Scientist: The target is a head decoration protein from Pseudomonadota: MAVKIEGIHAGEFLLSEGNGGISRETLRIPAGEALPAGQLLKEADGLFVPYPPPVEEPKAATKSAKPAAGSFALLVAPLRASGEERSGVAVVRLAEVAGGLLSVPDDAAAALAVQMVIIR

The starting design is a 66-residue minibinder: SNSYSEAEKARIAREALEELRRVLDEEPDKIDEAILRYYDIGMARGNMKLLQALMEVHKEAQRRAQ

Predicted structure:
Amino acid sequence: MAVKIEGIHAGEFLLSEGNGGISRETLRIPAGEALPAGQLLKEADGLFVPYPPPVEEPKAATKSAKPAAGSFALLVAPLRASGEERSGVAVVRLAEVAGGLLSVPDDAAAALAVQMVIIR
Amino acid sequence: SNSYSEAEKARIAREALEELRRVLDEEPDKIDEAILRYYDIGMARGNMKLLQALMEVHKEAQRRAQ
Repeated sequence: MAVKIEGIHAGEFLLSEGNGGISRETLRIPAGEALPAGQLLKEADGLFVPYPPPVEEPKAATKSAKPAAGSFALLVAPLRASGEERSGVAVVRLAEVAGGLLSVPDDAAAALAVQMVIIR
Repeated sequence: SNSYSEAEKARIAREALEELRRVLDEEPDKIDEAILRYYDIGMARGNMKLLQALMEVHKEAQRRAQ
């Protein structure tokens, strides 16, 4: 079944970012399903994976103000499904982003704020 | 460990901001490299004042590019 409704467009969630691409990094993303623009990713062993994890354990993203451990990122452009590892450009620092276009749990929002990725 | 006093963190952030504004004025082609160096310092030392100053510099740089 094909998805008929697309999410936000590439980079639509960005309100501001640093010059010369200092806000973005090209990340290693594991094989998997298609990912939309604005997908929240979390670093795990040098890869960036969807967060919260889709199936494994329902660690409900905590409502605590305490930042989640590790680094987070927001995928700029959609990625197609792939059976192999992918590269994706994501926002990792020094940016302001539109919270109304994103799905970011409180613990990840706190961690992003430490990275100076500010949700508005 | 990130045991710097708040006064020292503020001093470091102020000095970094002054340098970065000078770089932006006089050597704008080096601003990105300088911001990233201070970002690494701010993250390593837990200096939120420094990281906030970097946000101000990036906003200034964008305003000049308009």

Where do they meet?

Colleague: The binder's second and third helices lie against target residues Glu17 to Ile22, Arg93 to Glu96, and Val114 to Met116. All structures and changes in binding here come from computation, not measurement.

Scientist: What does p.Lys59Leu do in the binder's third helix?

Colleague: Lys59 forms a salt bridge with target Glu96, near the like-charged Arg120. The substitution is predicted to diminish binding sharply. No reliable complex emerges, probably because the lost charge pair outweighs any relief from repulsion.

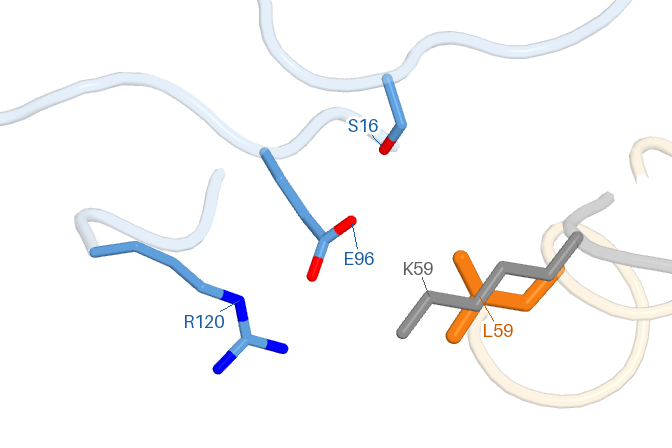
Binder p.Lys59Leu, old side chain gray and new orange, with target Ser16, Glu96 and Arg120 in blue. Only one of the repeated predictions is pictured each time, with dashes for its possible hydrogen bonds; some don't hold up in repeat predictions, and the text doesn't count them.

Scientist: And p.Tyr39His + p.Met55Pro?

Colleague: Tyr39, in helix two, touches target Arg93, Leu94 and Gln115, hydrogen-bonding to Gln115's backbone. Met55, in helix three, meets target Leu94, Glu96 and Met116. This mutant is predicted to bind far worse. Its placement is uncertain; proline may disrupt the helix, but either substitution could be responsible.

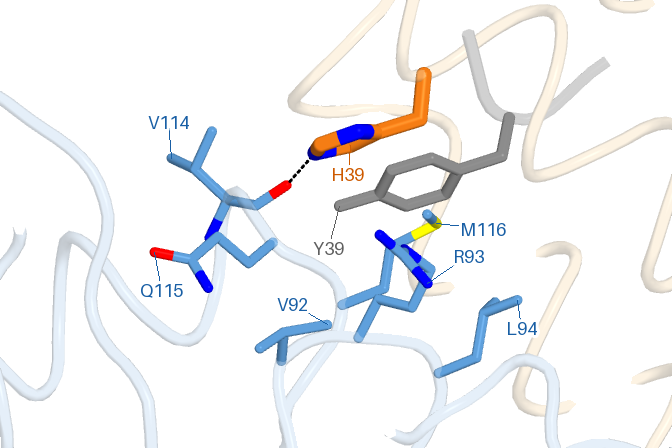
Binder p.Tyr39His with target Arg93, Leu94 and Gln115.

Scientist: What about p.Asp32Glu + p.His58Asp?

Colleague: Asp32, in helix two, touches target Ile22; His58, in helix three, hydrogen-bonds to the backbone of target Glu17 and Gly18. The pair is predicted to boost binding greatly, giving a new parent sequence. Glu32 hydrogen-bonds to target Asn19 and touches Gly20 and Ile22. Asp58 meets target Gly18 and bonds to Asn19's backbone, while binder Gln62 also reaches Asn19. Together they seem to grip that loop better.

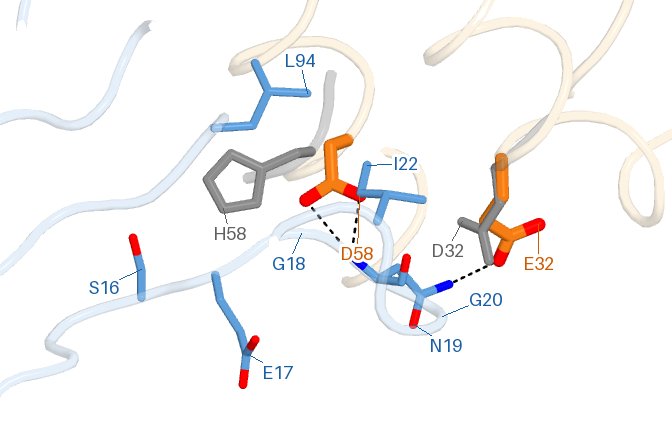
Binder p.Asp32Glu + p.His58Asp with target Glu17, Gly18, Asn19 and Ile22.

Scientist: How does p.Tyr39Leu fare?

Colleague: It replaces the ring lying against target Arg93, Leu94 and Gln115, and is expected to hurt badly. No dependable bound arrangement appears, perhaps because leucine lacks both tyrosine's reach and its hydrogen-bonding hydroxyl.

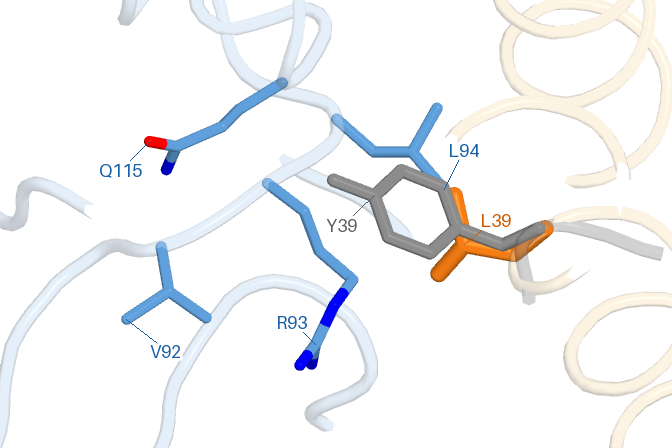
Binder p.Tyr39Leu with target Arg93, Leu94 and Gln115.

Scientist: And the reversion p.Glu32Asp?

Colleague: Glu32 contacts target Asn19, Gly20 and Ile22. Predicted binding is essentially unchanged, so the parent sequence keeps glutamate. Asp32 retains only the Ile22 contact, suggesting that Asp58 supplies the earlier gain.

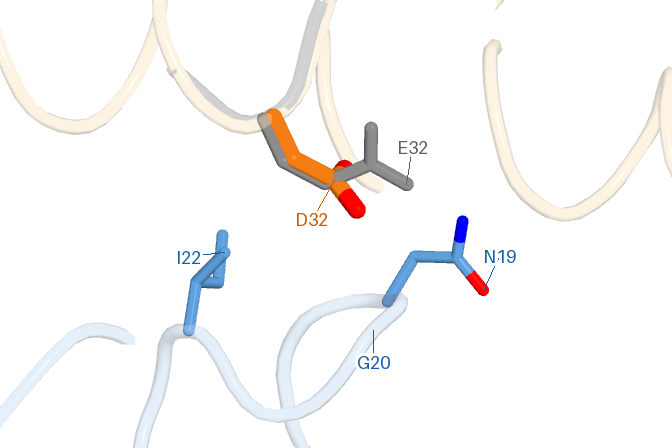
Binder p.Glu32Asp with target Asn19, Gly20 and Ile22.

Scientist: What of p.Met48Leu + p.Leu51Phe?

Colleague: In helix three, Met48 rests on target Val114 and Leu51 on target Met116. The mutant is predicted to bind much worse. It cannot be placed reliably; this hydrophobic patch may reject the new branching, the added bulk, or both.

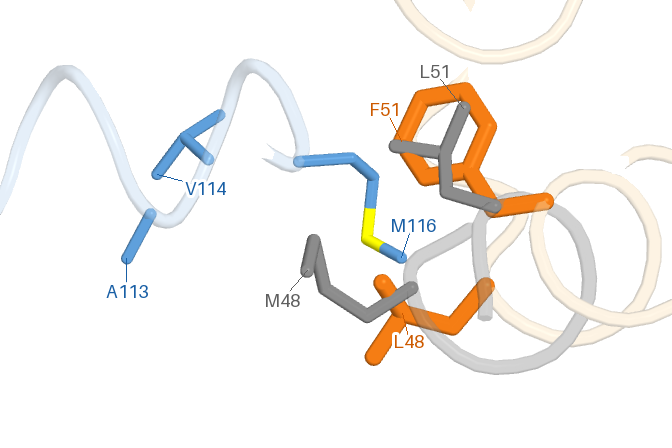
Binder p.Met48Leu + p.Leu51Phe with target Val114 and Met116.

Scientist: And p.Leu54Val, on the same helix?

Colleague: Leu54 only grazes target Leu94. Valine is expected to help, and joins the parent sequence. It settles against Leu94 while binder Met55 gains target Ile118, although binder Gln52 and Asp58 lose their contacts. The smaller side chain may let the helix seat more snugly.

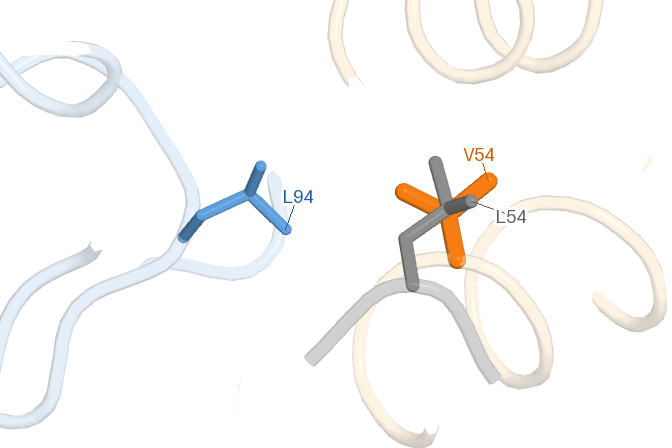
Binder p.Leu54Val with target Leu94.

Scientist: What happens with p.Ile35Leu + p.Leu36Phe?

Colleague: Both helix-two residues touch target Ile22, and Leu36 also meets target Arg93. The pair is predicted to diminish binding. Those contacts persist and binder Asp58 regains the target loop, but binder Glu32 loses it, possibly displaced by its reshaped neighbours.

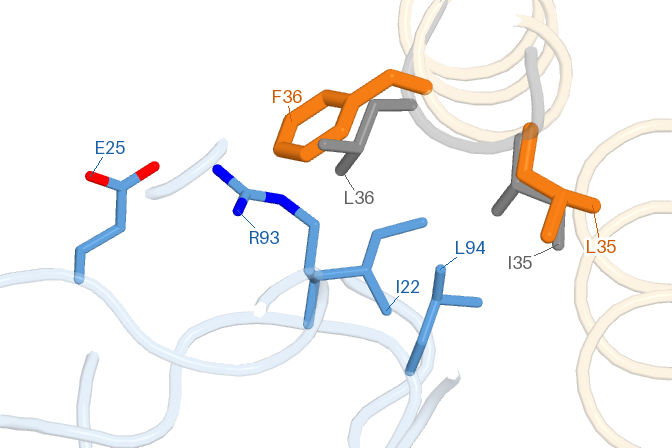
Binder p.Ile35Leu + p.Leu36Phe with target Ile22 and Arg93.

Scientist: And p.Met43Asp?

Colleague: Met43, in helix two, lies against target Val114 and Gln115. Aspartate is expected to hurt severely. No convincing complex results, plausibly because a short, charged side chain cannot cover nonpolar valine.

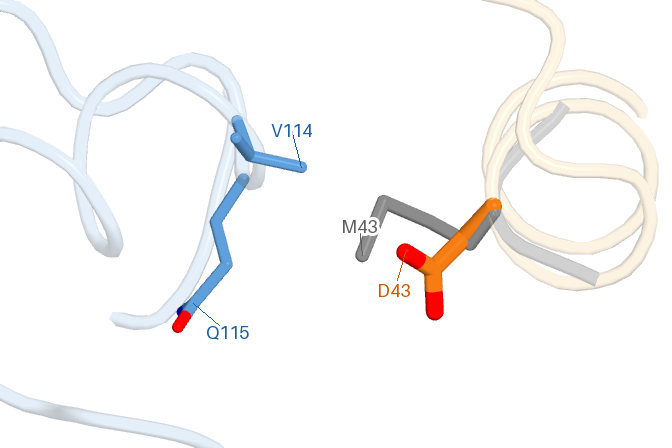
Binder p.Met43Asp, overlaid on the parent's pose, with target Val114 and Gln115.

Scientist: How about p.Gln62Met?

Colleague: Gln62, late in helix three, hydrogen-bonds to the backbone of target Glu17. This mutant is predicted to bind worse. Methionine touches target Gly18 and Asn19, but packing apparently cannot replace the amide's bond. Binder Glu32 also loses a bond to target Gly20.

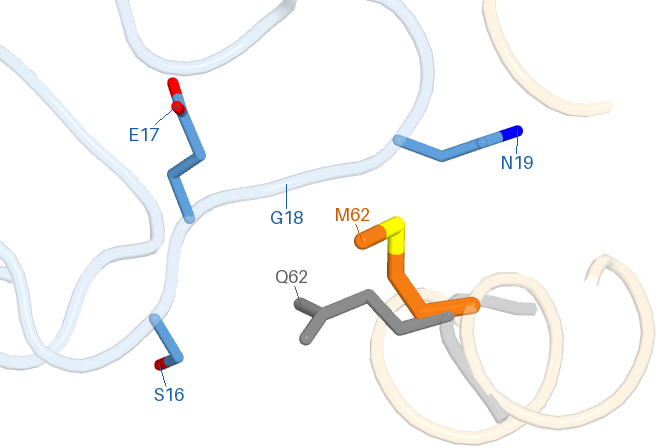
Binder p.Gln62Met with target Glu17, Gly18 and Asn19.

Scientist: What does p.Tyr39Asn do?

Colleague: Tyr39 still spans target Arg93, Leu94 and Gln115. Asparagine is predicted to diminish binding greatly. The binder has no trustworthy placement, suggesting that polarity without the long aromatic side chain is insufficient.

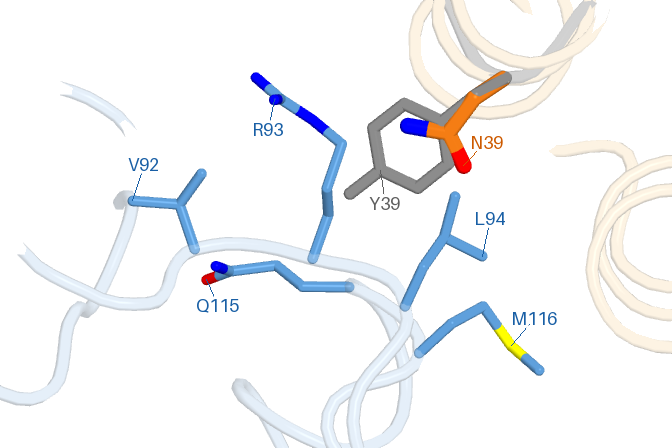
Binder p.Tyr39Asn, overlaid on the parent's pose, with target Arg93, Leu94 and Gln115.

Scientist: And p.Glu32Asp in the current parent sequence?

Colleague: Glu32 now touches target Asn19 and Ile22 and bonds to Gly20's backbone. Here aspartate is predicted to boost binding, and is carried forward. It still touches Asn19 and Ile22, while binder Tyr39 gains target Met116 and binder Met55 gains target Ala95. Since this substitution is neutral alongside Leu54, Val54 may create a fit that favors the shorter acid.

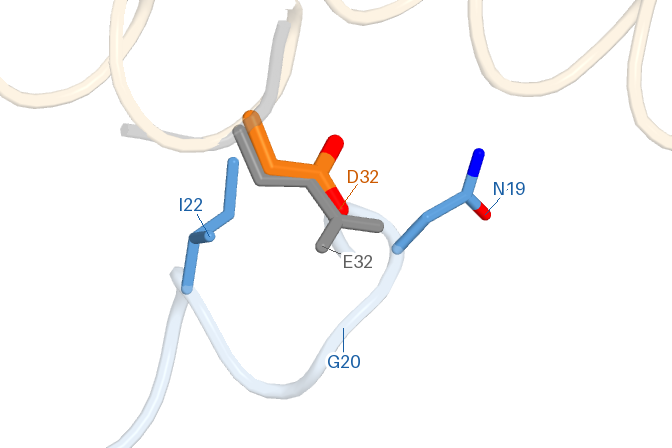
Binder p.Glu32Asp with target Asn19, Gly20 and Ile22.

Scientist: What about p.Gln62His?

Colleague: Gln62 bonds to target Glu17's backbone and touches Gly18. Histidine is expected to hurt considerably. It merely brushes target Glu17 and Asn19, and binder Ala61 loses its backbone bond to Asn19. The rigid ring probably cannot reproduce glutamine's bonding geometry.

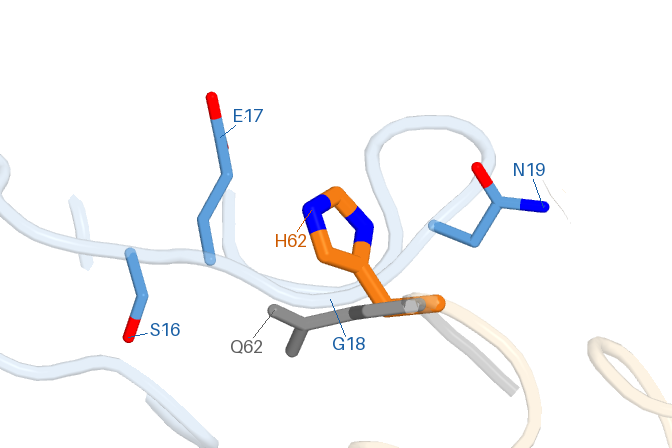
Binder p.Gln62His with target Glu17, Gly18 and Asn19.

Scientist: And p.Leu36Met + p.Gln62Leu?

Colleague: Leu36 contacts target Ile22 and Arg93; Gln62 holds target Glu17 and Gly18. The mutant is predicted to bind far worse. Met36 keeps both partners, whereas Leu62 scarcely reaches Glu17 and binder Ala61 loses its bond. Position 62 is the likelier cause, though it is not isolated here.

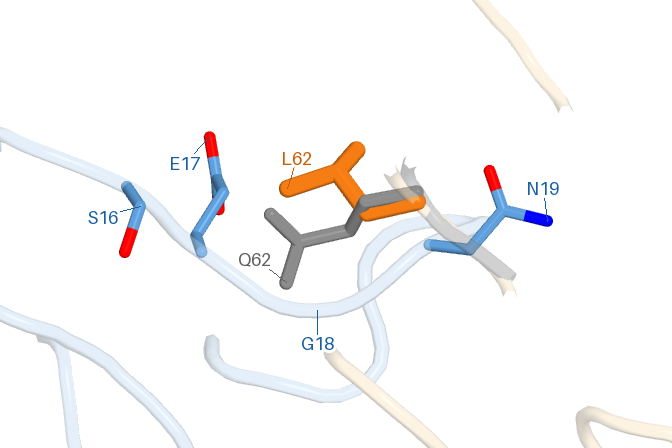
Binder p.Gln62Leu with target Glu17, Gly18 and Asn19.

Scientist: How does p.Ala65Leu fare?

Colleague: Ala65, near the binder's end, skims target Asn19. Leucine is predicted to diminish binding steeply. It makes no firmer contact, while binder Ala61 loses its bond and binder Gln62 loses target Gly18. Its bulk may nudge the helix off the loop.

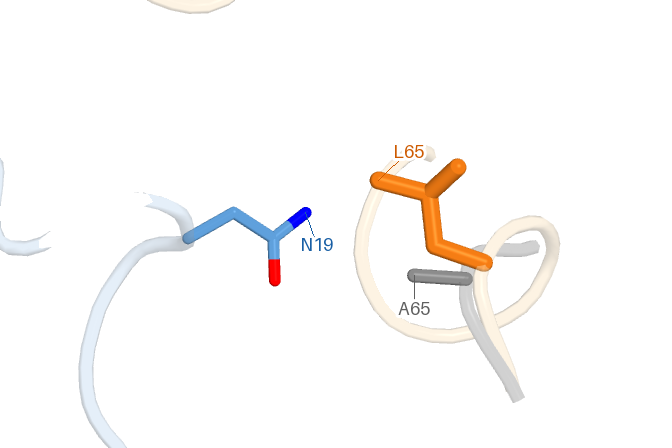
Binder p.Ala65Leu with target Asn19.

Scientist: What of p.Met43Phe + p.Ala61Tyr?

Colleague: Met43 covers target Val114 and Gln115, and Ala61's backbone bonds to target Asn19. The pair is expected to hurt greatly. No reliable complex emerges; either ring might crowd the interface.

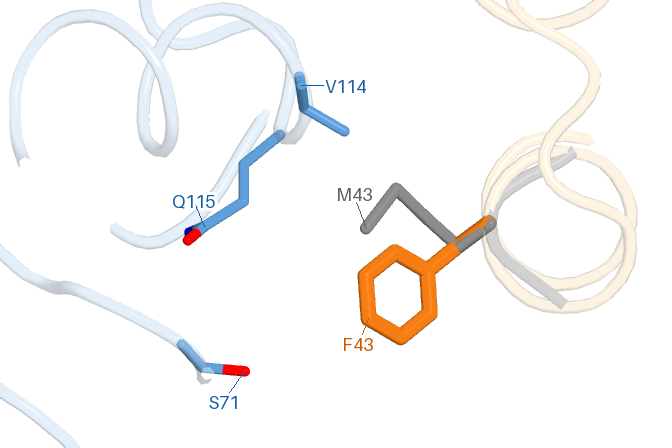
Binder p.Met43Phe, overlaid on the parent's pose, with target Val114 and Gln115.

Scientist: And p.Ile35Leu alone?

Colleague: Ile35 rests against target Ile22. This mutant is predicted to bind much worse. Leucine keeps that contact and binder Asp58 regains a bond, but binder Tyr39, Met55 and Ala61 lose target Met116, Ala95 and Asn19, respectively. The local contact does not explain the drop; altered branching may shift the whole binder.

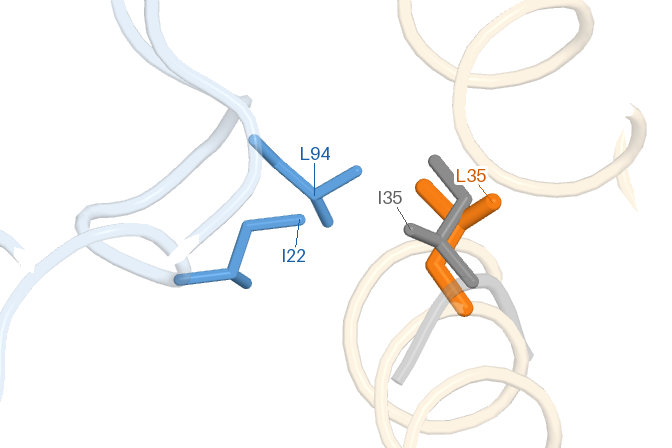
Binder p.Ile35Leu with target Ile22 and Leu94.

Scientist: Which design comes out best?

Colleague: The one carrying p.Leu54Val + p.His58Asp, with position 32 back at aspartate. It is predicted to bind far better than the start: SNSYSEAEKARIAREALEELRRVLDEEPDKIDEAILRYYDIGMARGNMKLLQAVMEVDKEAQRRAQ

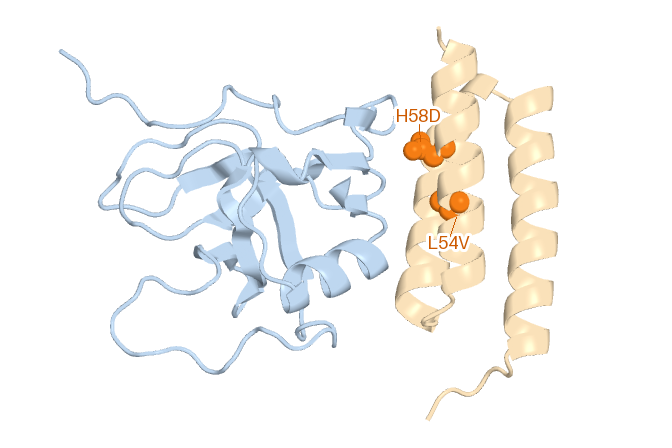
The final complex, target pale blue and binder pale orange, with the side chains from p.Leu54Val + p.His58Asp as orange spheres.

Scientist: So what does this target want from a binder?

Colleague: The predictions favor a closely fitted hydrophobic face: binder Tyr39, with ring and hydroxyl, plus Met43, Met48, Leu51, compact Val54 and Met55, over target Leu94 and Val114 to Ile118. Binder Ile35 and Leu36 cover target Ile22.

Around that face, they favor positive Lys59 opposite target Glu96, Gln62's amide at target Glu17's backbone, and short acids at binder positions 32 and 58, although the final contacts do not explain Asp58's benefit. Small alanines at 61 and 65 appear to suit the target's Asn19 loop. Avoid replacing Tyr39, putting an acid at 43, trading the polar anchors for hydrophobic residues, or adding bulk; even exchanging isoleucine for leucine at 35 is predicted to be costly.